A glutamate near the end of a helix marks this site on a winged helix DNA-binding protein from an Actinomycetes bacterium. It shares the helix with leucines, a serine and a valine, with arginines at the far end and on a neighbouring strand.

Target sequence: MTHVLTTMGQVLVLVALKPDSRVRDIAAQVDVTDRTVLLVLSQLVEAGLITVRRRGRRNHYLVSPKGEVVIGQHAVALADIVALFEKSSRPTSPS

Starting nanobody, numbered sequentially rather than by an antibody scheme: QVQLQESGGGLVQPGGSLRLSCAASGTDISDMFLGWYRQAPGKERELVASIDLGGSTKYAESVEGRFTISRDNVKNTLYLQMNSLKPEDTAMYYCRDRLTDSWGQGTQVTVSS

In silico complex, binder last:
Amino acid sequence: MTHVLTTMGQVLVLVALKPDSRVRDIAAQVDVTDRTVLLVLSQLVEAGLITVRRRGRRNHYLVSPKGEVVIGQHAVALADIVALFEKSSRPTSPS
Amino acid sequence: QVQLQESGGGLVQPGGSLRLSCAASGTDISDMFLGWYRQAPGKERELVASIDLGGSTKYAESVEGRFTISRDNVKNTLYLQMNSLKPEDTAMYYCRDRLTDSWGQGTQVTVSS
Repeated sequence: MTHVLTTMGQVLVLVALKPDSRVRDIAAQVDVTDRTVLLVLSQLVEAGLITVRRRGRRNHYLVSPKGEVVIGQHAVALADIVALFEKSSRPTSPS
Repeated sequence: QVQLQESGGGLVQPGGSLRLSCAASGTDISDMFLGWYRQAPGKERELVASIDLGGSTKYAESVEGRFTISRDNVKNTLYLQMNSLKPEDTAMYYCRDRLTDSWGQGTQVTVSS
């Protein structure tokens, strides 16, 4: 399967859509190891794109309200990218 | 469940040294994004030092050159070596896993003549 988004981009979108996601479930959805997800999450935290808060037994991911995706001179608010995925979310759980 | 326990705080004279320890349990420290934070009376908590999953470190400007963060994956323990301590370093010190927002209970460091 060819993925247009990097693993980092996929993880960012997934945690924005479902802030209480488990690491194992993220890993299954993007077809990588749990450790790869942990590494990617640490990169997102270090870049200031997300923060993590503990809520009960699960992590809760908070996407930065000022986050942007920048490619050259083009910038899009991260919230706008997340909104596009929310509009097109599928009800089935592909493997 | 991740659990963190700090130790090694105490009273020390200016110019002295202390080494703080943070024992981790519930998961391997190599899978954590760990940092030391401190909170002085009447101030907000601030990040003092962090070490990422790959071992890369960052320091607050106020402690750079004086403090050293490290970890021992065999002992599952995070350390903060604090040298050339100043009265301004007086604070409660906490370790935190930034990926789970798990905090220890803290250890007091007091630098006073």

Every structure and outcome here came from computational prediction, and nothing was measured. At the start, the binder's D31 in CDR1 formed a salt bridge with target R35, while its F33 lay against target S42, V45 and E46. L53 in CDR2 and L99 in CDR3 rested on the target's leucines, and binder K58 and R98 both paired with the glutamate, E46. All replacements below were in the binder.

The opening round, K58R/L99R, was predicted to impair binding, and the model could not place the variant reliably. L99 had nestled against target L38, L41 and S42, a largely nonpolar spot that probably suited arginine poorly, though lengthening K58 may also have mattered.

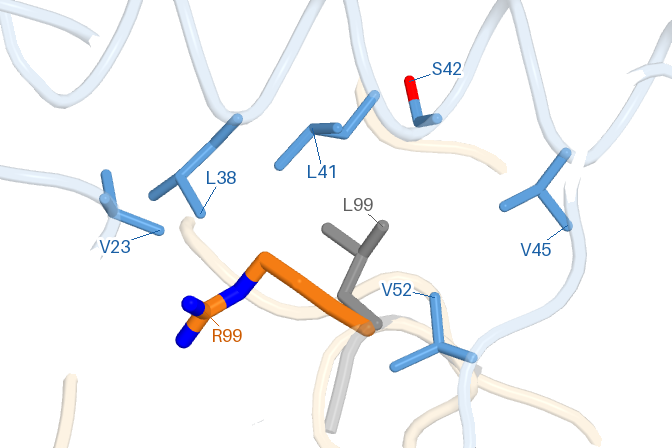
L99R overlaid on the earlier pose near target L38, L41 and V45, with the old side chain gray, the new one orange and target residues blue. In every panel, a dashed line is a polar contact in that particular model; the description keeps to bonds found in a majority of the models.

D31E/L53I/D101Q also impaired predicted binding and left the pose uncertain. It lengthened the acid paired with target R35, moved the branch point of the side chain on target L38 and L39, and neutralized an acid beside target R53 and R54. Any of these could have been responsible.

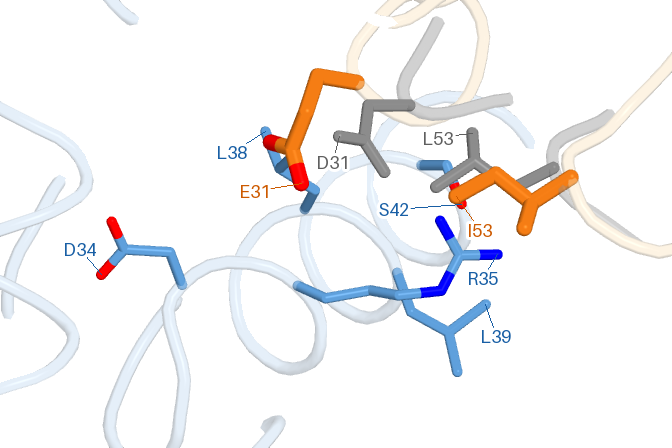
L53I and D31E superposed on the earlier pose by target R35, L38 and L39.

D52N/S56H was predicted to improve binding and became the incumbent. Neither position had held a steady contact, but now both hydrogen-bonded to target E46, while binder R98 lost its salt bridge there. Removing a negative charge near the glutamate and supplying donors plausibly outweighed that loss.

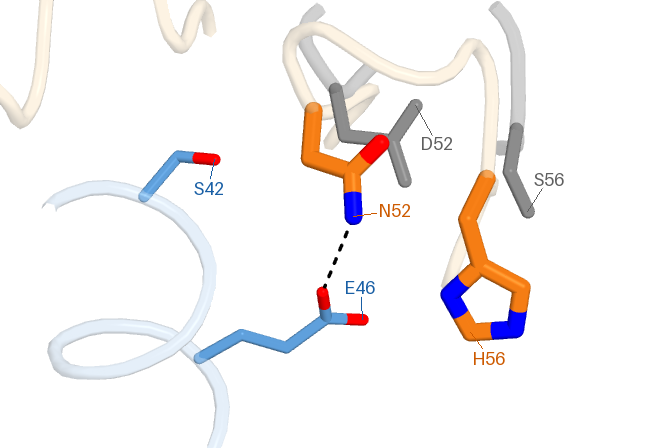
D52N and S56H with target S42 and E46.

With G54A/L99K, predicted binding fell sharply and no dependable pose emerged. Binder G54 had only grazed target L39, whereas L99 had been well seated, so a charge in place of that leucine was again a suspect.

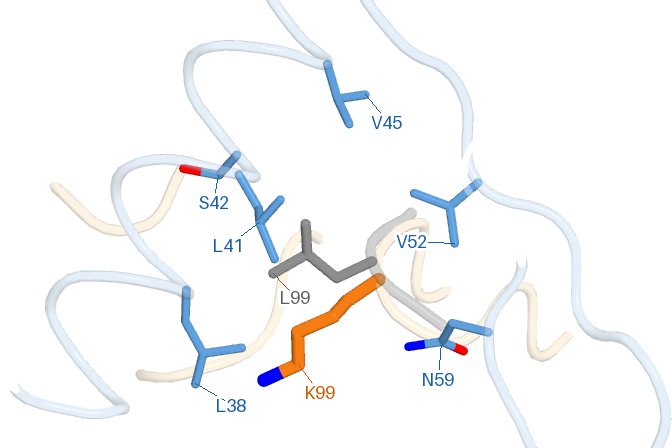
L99K set on the earlier pose among target L38, L41, S42 and V45.

D31Y/F33Q was predicted to impair binding severely. The variant had no credible placement, having given up both the charge that paired with target R35 and the aromatic ring covering target S42, V45 and E46.

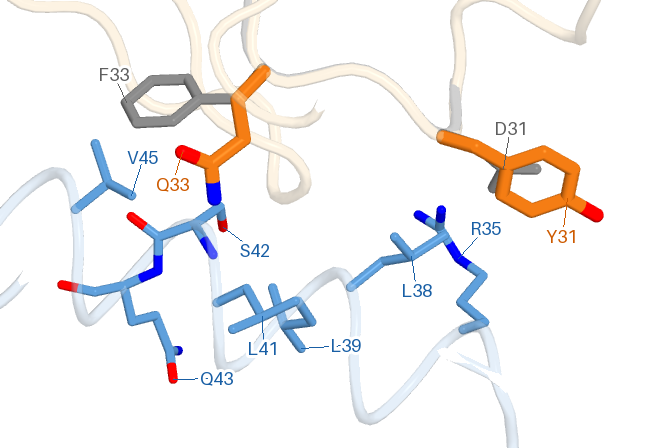
F33Q and D31Y overlaid on the earlier pose near target R35, L38 and V45.

A large predicted loss followed D31E/N52I, again without a settled pose. Isoleucine could not donate the hydrogen bond that binder N52 had made to target E46, and glutamate, though still negative, may have been too long for the pairing with target R35.

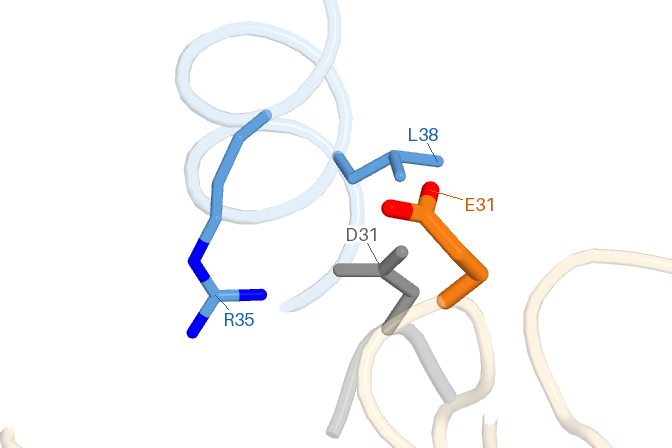
D31E superposed on the earlier pose beside target R35 and L38.

S30A/F33L/L53F greatly impaired predicted binding and could not be positioned with confidence. Binder S30 had bonded to target R35 through a backbone hydrogen bond, so the exchange of ring and leucine looked the likelier problem. Hydrophobicity alone apparently did not guarantee a fit on this helix.

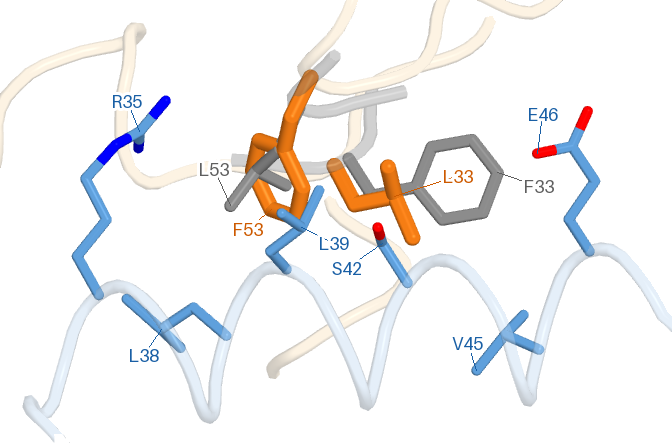
L53F and F33L placed on the earlier pose along target L38, L39, S42 and V45.

The next round, L53W/K58H, was predicted to impair binding heavily and yielded no trustworthy pose. Tryptophan may have been too bulky where leucine had met target L38 and L39, and a mostly neutral histidine would hardly preserve the salt bridge to target E46.

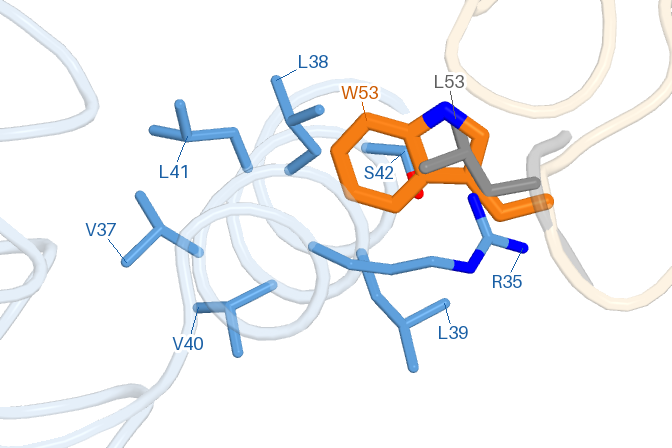
L53W overlaid on the earlier pose near target L38, L39 and S42.

For D31V/F33W/K58Y, the model predicted much weaker binding and found no convincing arrangement. The charges that had paired with target R35 and E46 were both gone, and the ring over target V45 was larger, so the causes could not be separated.

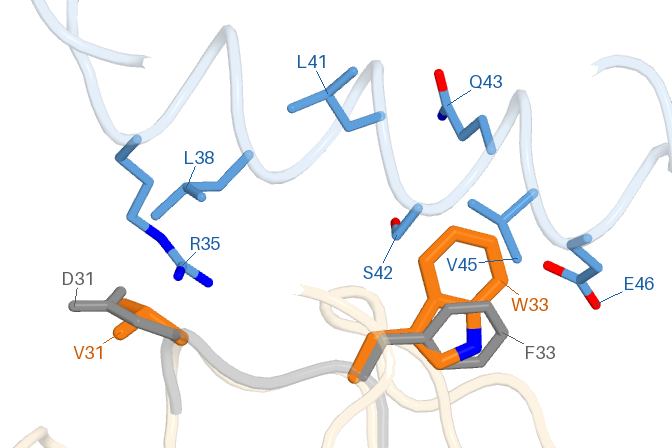
F33W and D31V superposed on the earlier pose by target R35, S42, V45 and E46.

D31I/R96K/T100N likewise impaired predicted binding by a wide margin, with no reliable pose. Binder R96 and T100 had only brushed the target's strands, which pointed, without proof, to the missing aspartate opposite target R35.

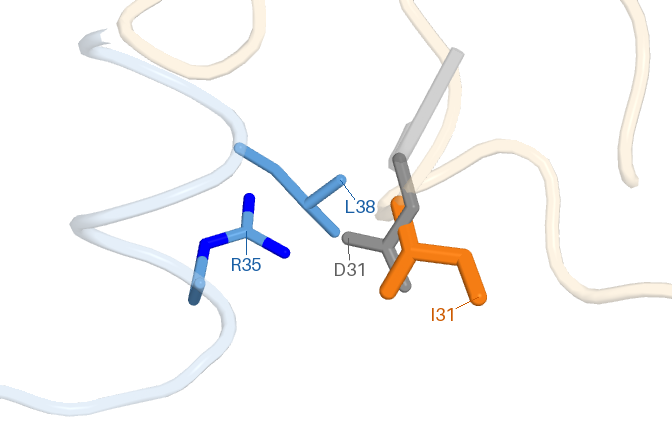
D31I beside target R35 and L38.

Predicted binding dropped steeply with D31K/T100Y/D101M, and the placement was uncertain. Lysine brought a positive charge to where aspartate had met target R35, while methionine removed the acid beside target R53 and R54. Both seemed poor matches for these basic ends of the site.

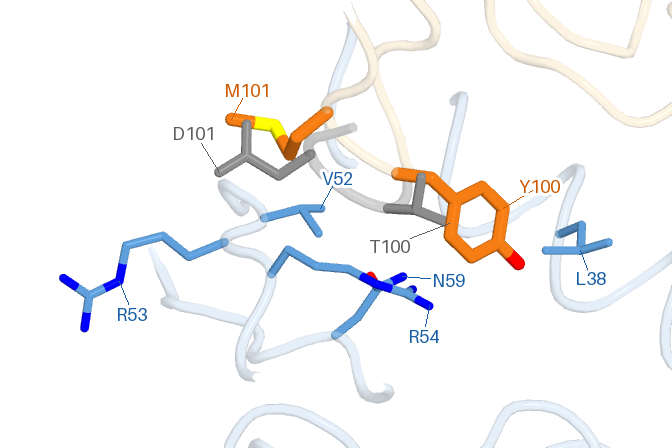
T100Y and D101M near target V52, R53, R54 and N59.

R96S/L99R was predicted to impair binding greatly and gave no firm pose. Binder R96 had made only glancing contact with target V52, so suspicion returned to the arginine replacing leucine against target L38 and L41.

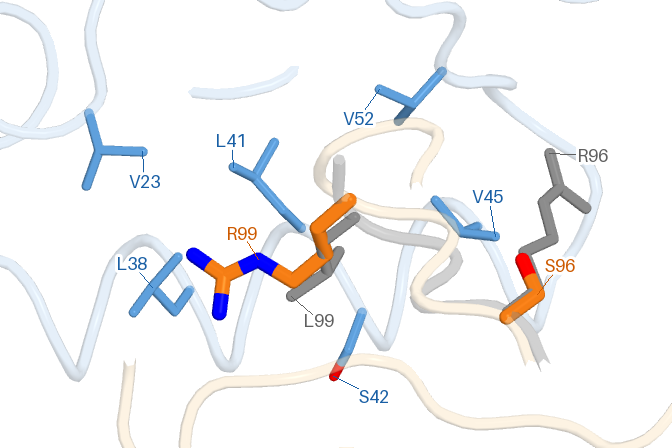
L99R and R96S set on the earlier pose near target L38, L41, V45 and V52.

S30D/N52S/R98L improved predicted binding and took over as the incumbent. D30 kept the backbone hydrogen bond to target R35, and L98 lay on target V45 as the arginine had, probably a better match for a nonpolar neighbour. S52 gave up the bond to target E46, and binder K58 no longer rested against that glutamate. Meanwhile binder L53 gained close contact and a backbone hydrogen bond with target S42, although binder R96 came near the like-charged target R53. No single replacement could take the credit.

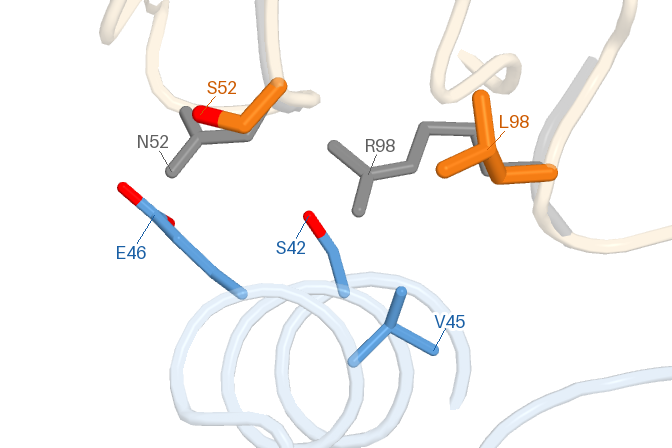
N52S and R98L with target S42, V45 and E46.

F33N/L53Q/T100D was predicted to impair binding drastically, and the model settled on no pose. Polar amides had replaced the hydrophobic side chains covering the target helix from L38 to E46, which probably mattered more than the lightly engaged binder T100.

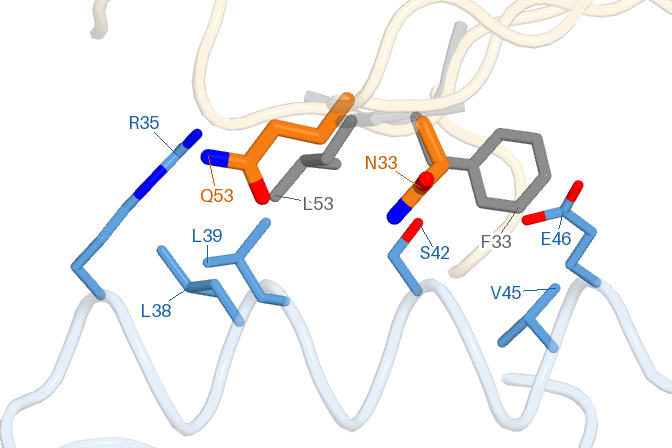
L53Q and F33N overlaid on the earlier pose along target L38, L39, S42 and V45.

L53M/T100A impaired predicted binding. Methionine kept the leucine's contacts and also reached target R35, while alanine, like threonine, only skimmed the strands. However, binder D30 lost its backbone bond to target R35 and binder D31 slipped off target L38, suggesting that the longer side chain crowded CDR1.

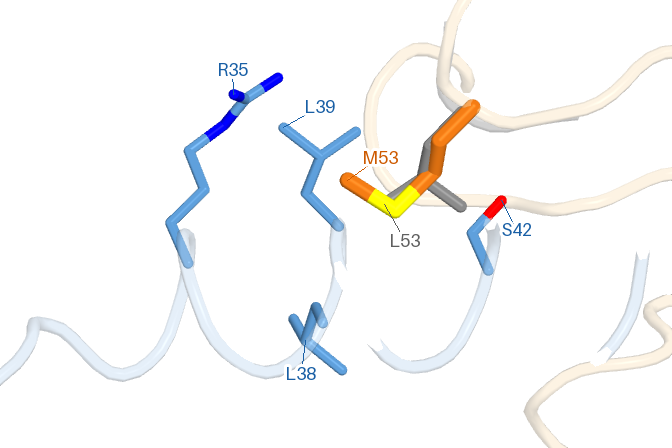
M53 from the L53M replacement among target R35, L38, L39 and S42.

An improvement in binding was predicted for G54N/T57I, which became the incumbent. Neither original residue had touched the target steadily. Afterwards N54 just grazed target L39 and Q43 and I57 still made no lasting contact, so the contacts did not explain the gain.

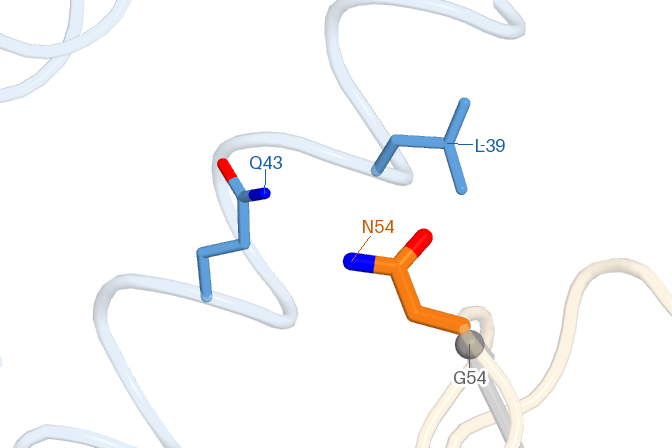
G54N beside target L39 and Q43.

H56K/L99M was predicted to impair binding substantially, despite contacts that looked attractive. Lysine traded the histidine's hydrogen bond to target E46 for a salt bridge, methionine added target V45 to the leucine's contacts, and binder D101 reached target V52. But binder L53 lost its backbone bond to target S42, so the longer side chains may have disturbed the seating on the helix.

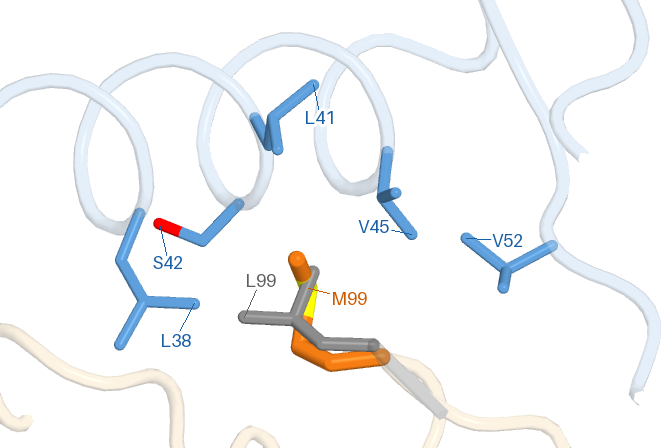
L99M among target L38, L41, S42, V45 and V52.

With F33M/L98N, the predicted impairment was large and the pose unresolved. Both original side chains had covered target V45, and a flexible chain and a polar amide presumably covered it less well.

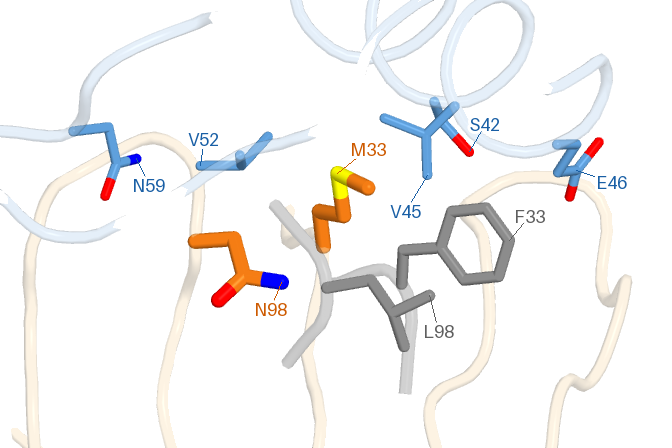
F33M and L98N near target S42, V45 and E46.

F33M/S102E also impaired predicted binding, though less severely. M33 touched the same target residues as the ring, E102 turned a faint contact with target R54 into a salt bridge, and binder R96 bonded to the backbone of target V52. The loss despite these additions suggested that the flat ring mattered, although it was never replaced alone.

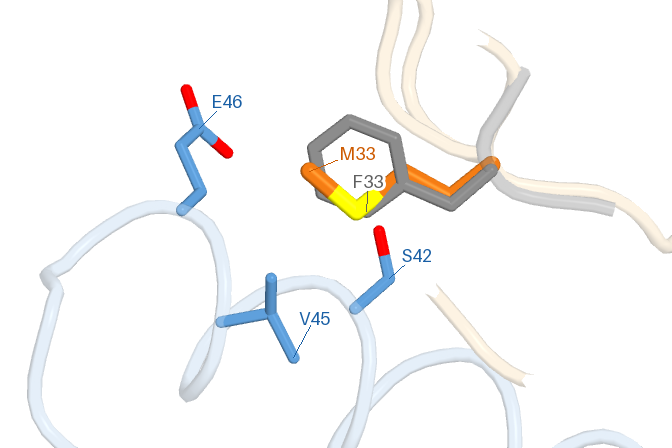
F33M against target S42, V45 and E46.

The best design was therefore the incumbent from the G54N/T57I round, carrying S30D/D52S/G54N/S56H/T57I/R98L. It was predicted to bind far better than the starting nanobody, with moderate confidence in its interface.

Final sequence: QVQLQESGGGLVQPGGSLRLSCAASGTDIDDMFLGWYRQAPGKERELVASISLNGHIKYAESVEGRFTISRDNVKNTLYLQMNSLKPEDTAMYYCRDLLTDSWGQGTQVTVSS

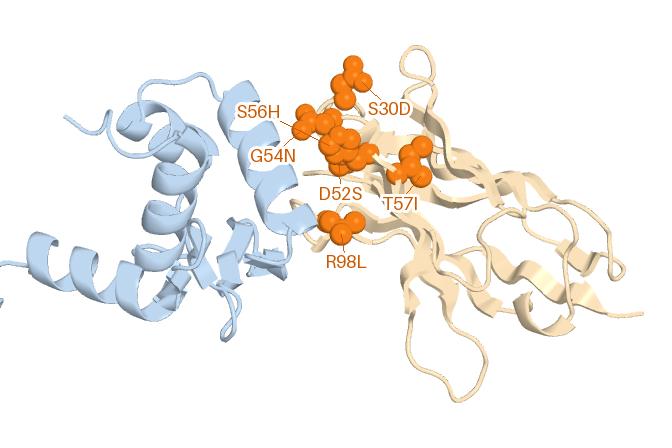
The whole final complex, with the target pale blue, the binder pale orange and side chains that differ from the start as orange spheres.

Although replacements always came in groups, the predictions favored a consistent pattern. Over the target helix from L38 to V45, they preferred phenylalanine at binder position 33 and leucines at 53, 98 and 99, with backbone hydrogen bonds from binder L53 to target S42 and from binder L99 to target N59. Around that core, they favored a short acid at binder position 31 for target R35, histidine at 56 for target E46, and aspartate at 101 beside target R53 and R54. They disfavored variants that lost those acids, put charged or polar groups into the hydrophobic core, or changed its shape with larger rings or methionine. Extra salt bridges did not ensure better predicted binding, and a close fit along the helix appeared to count for more.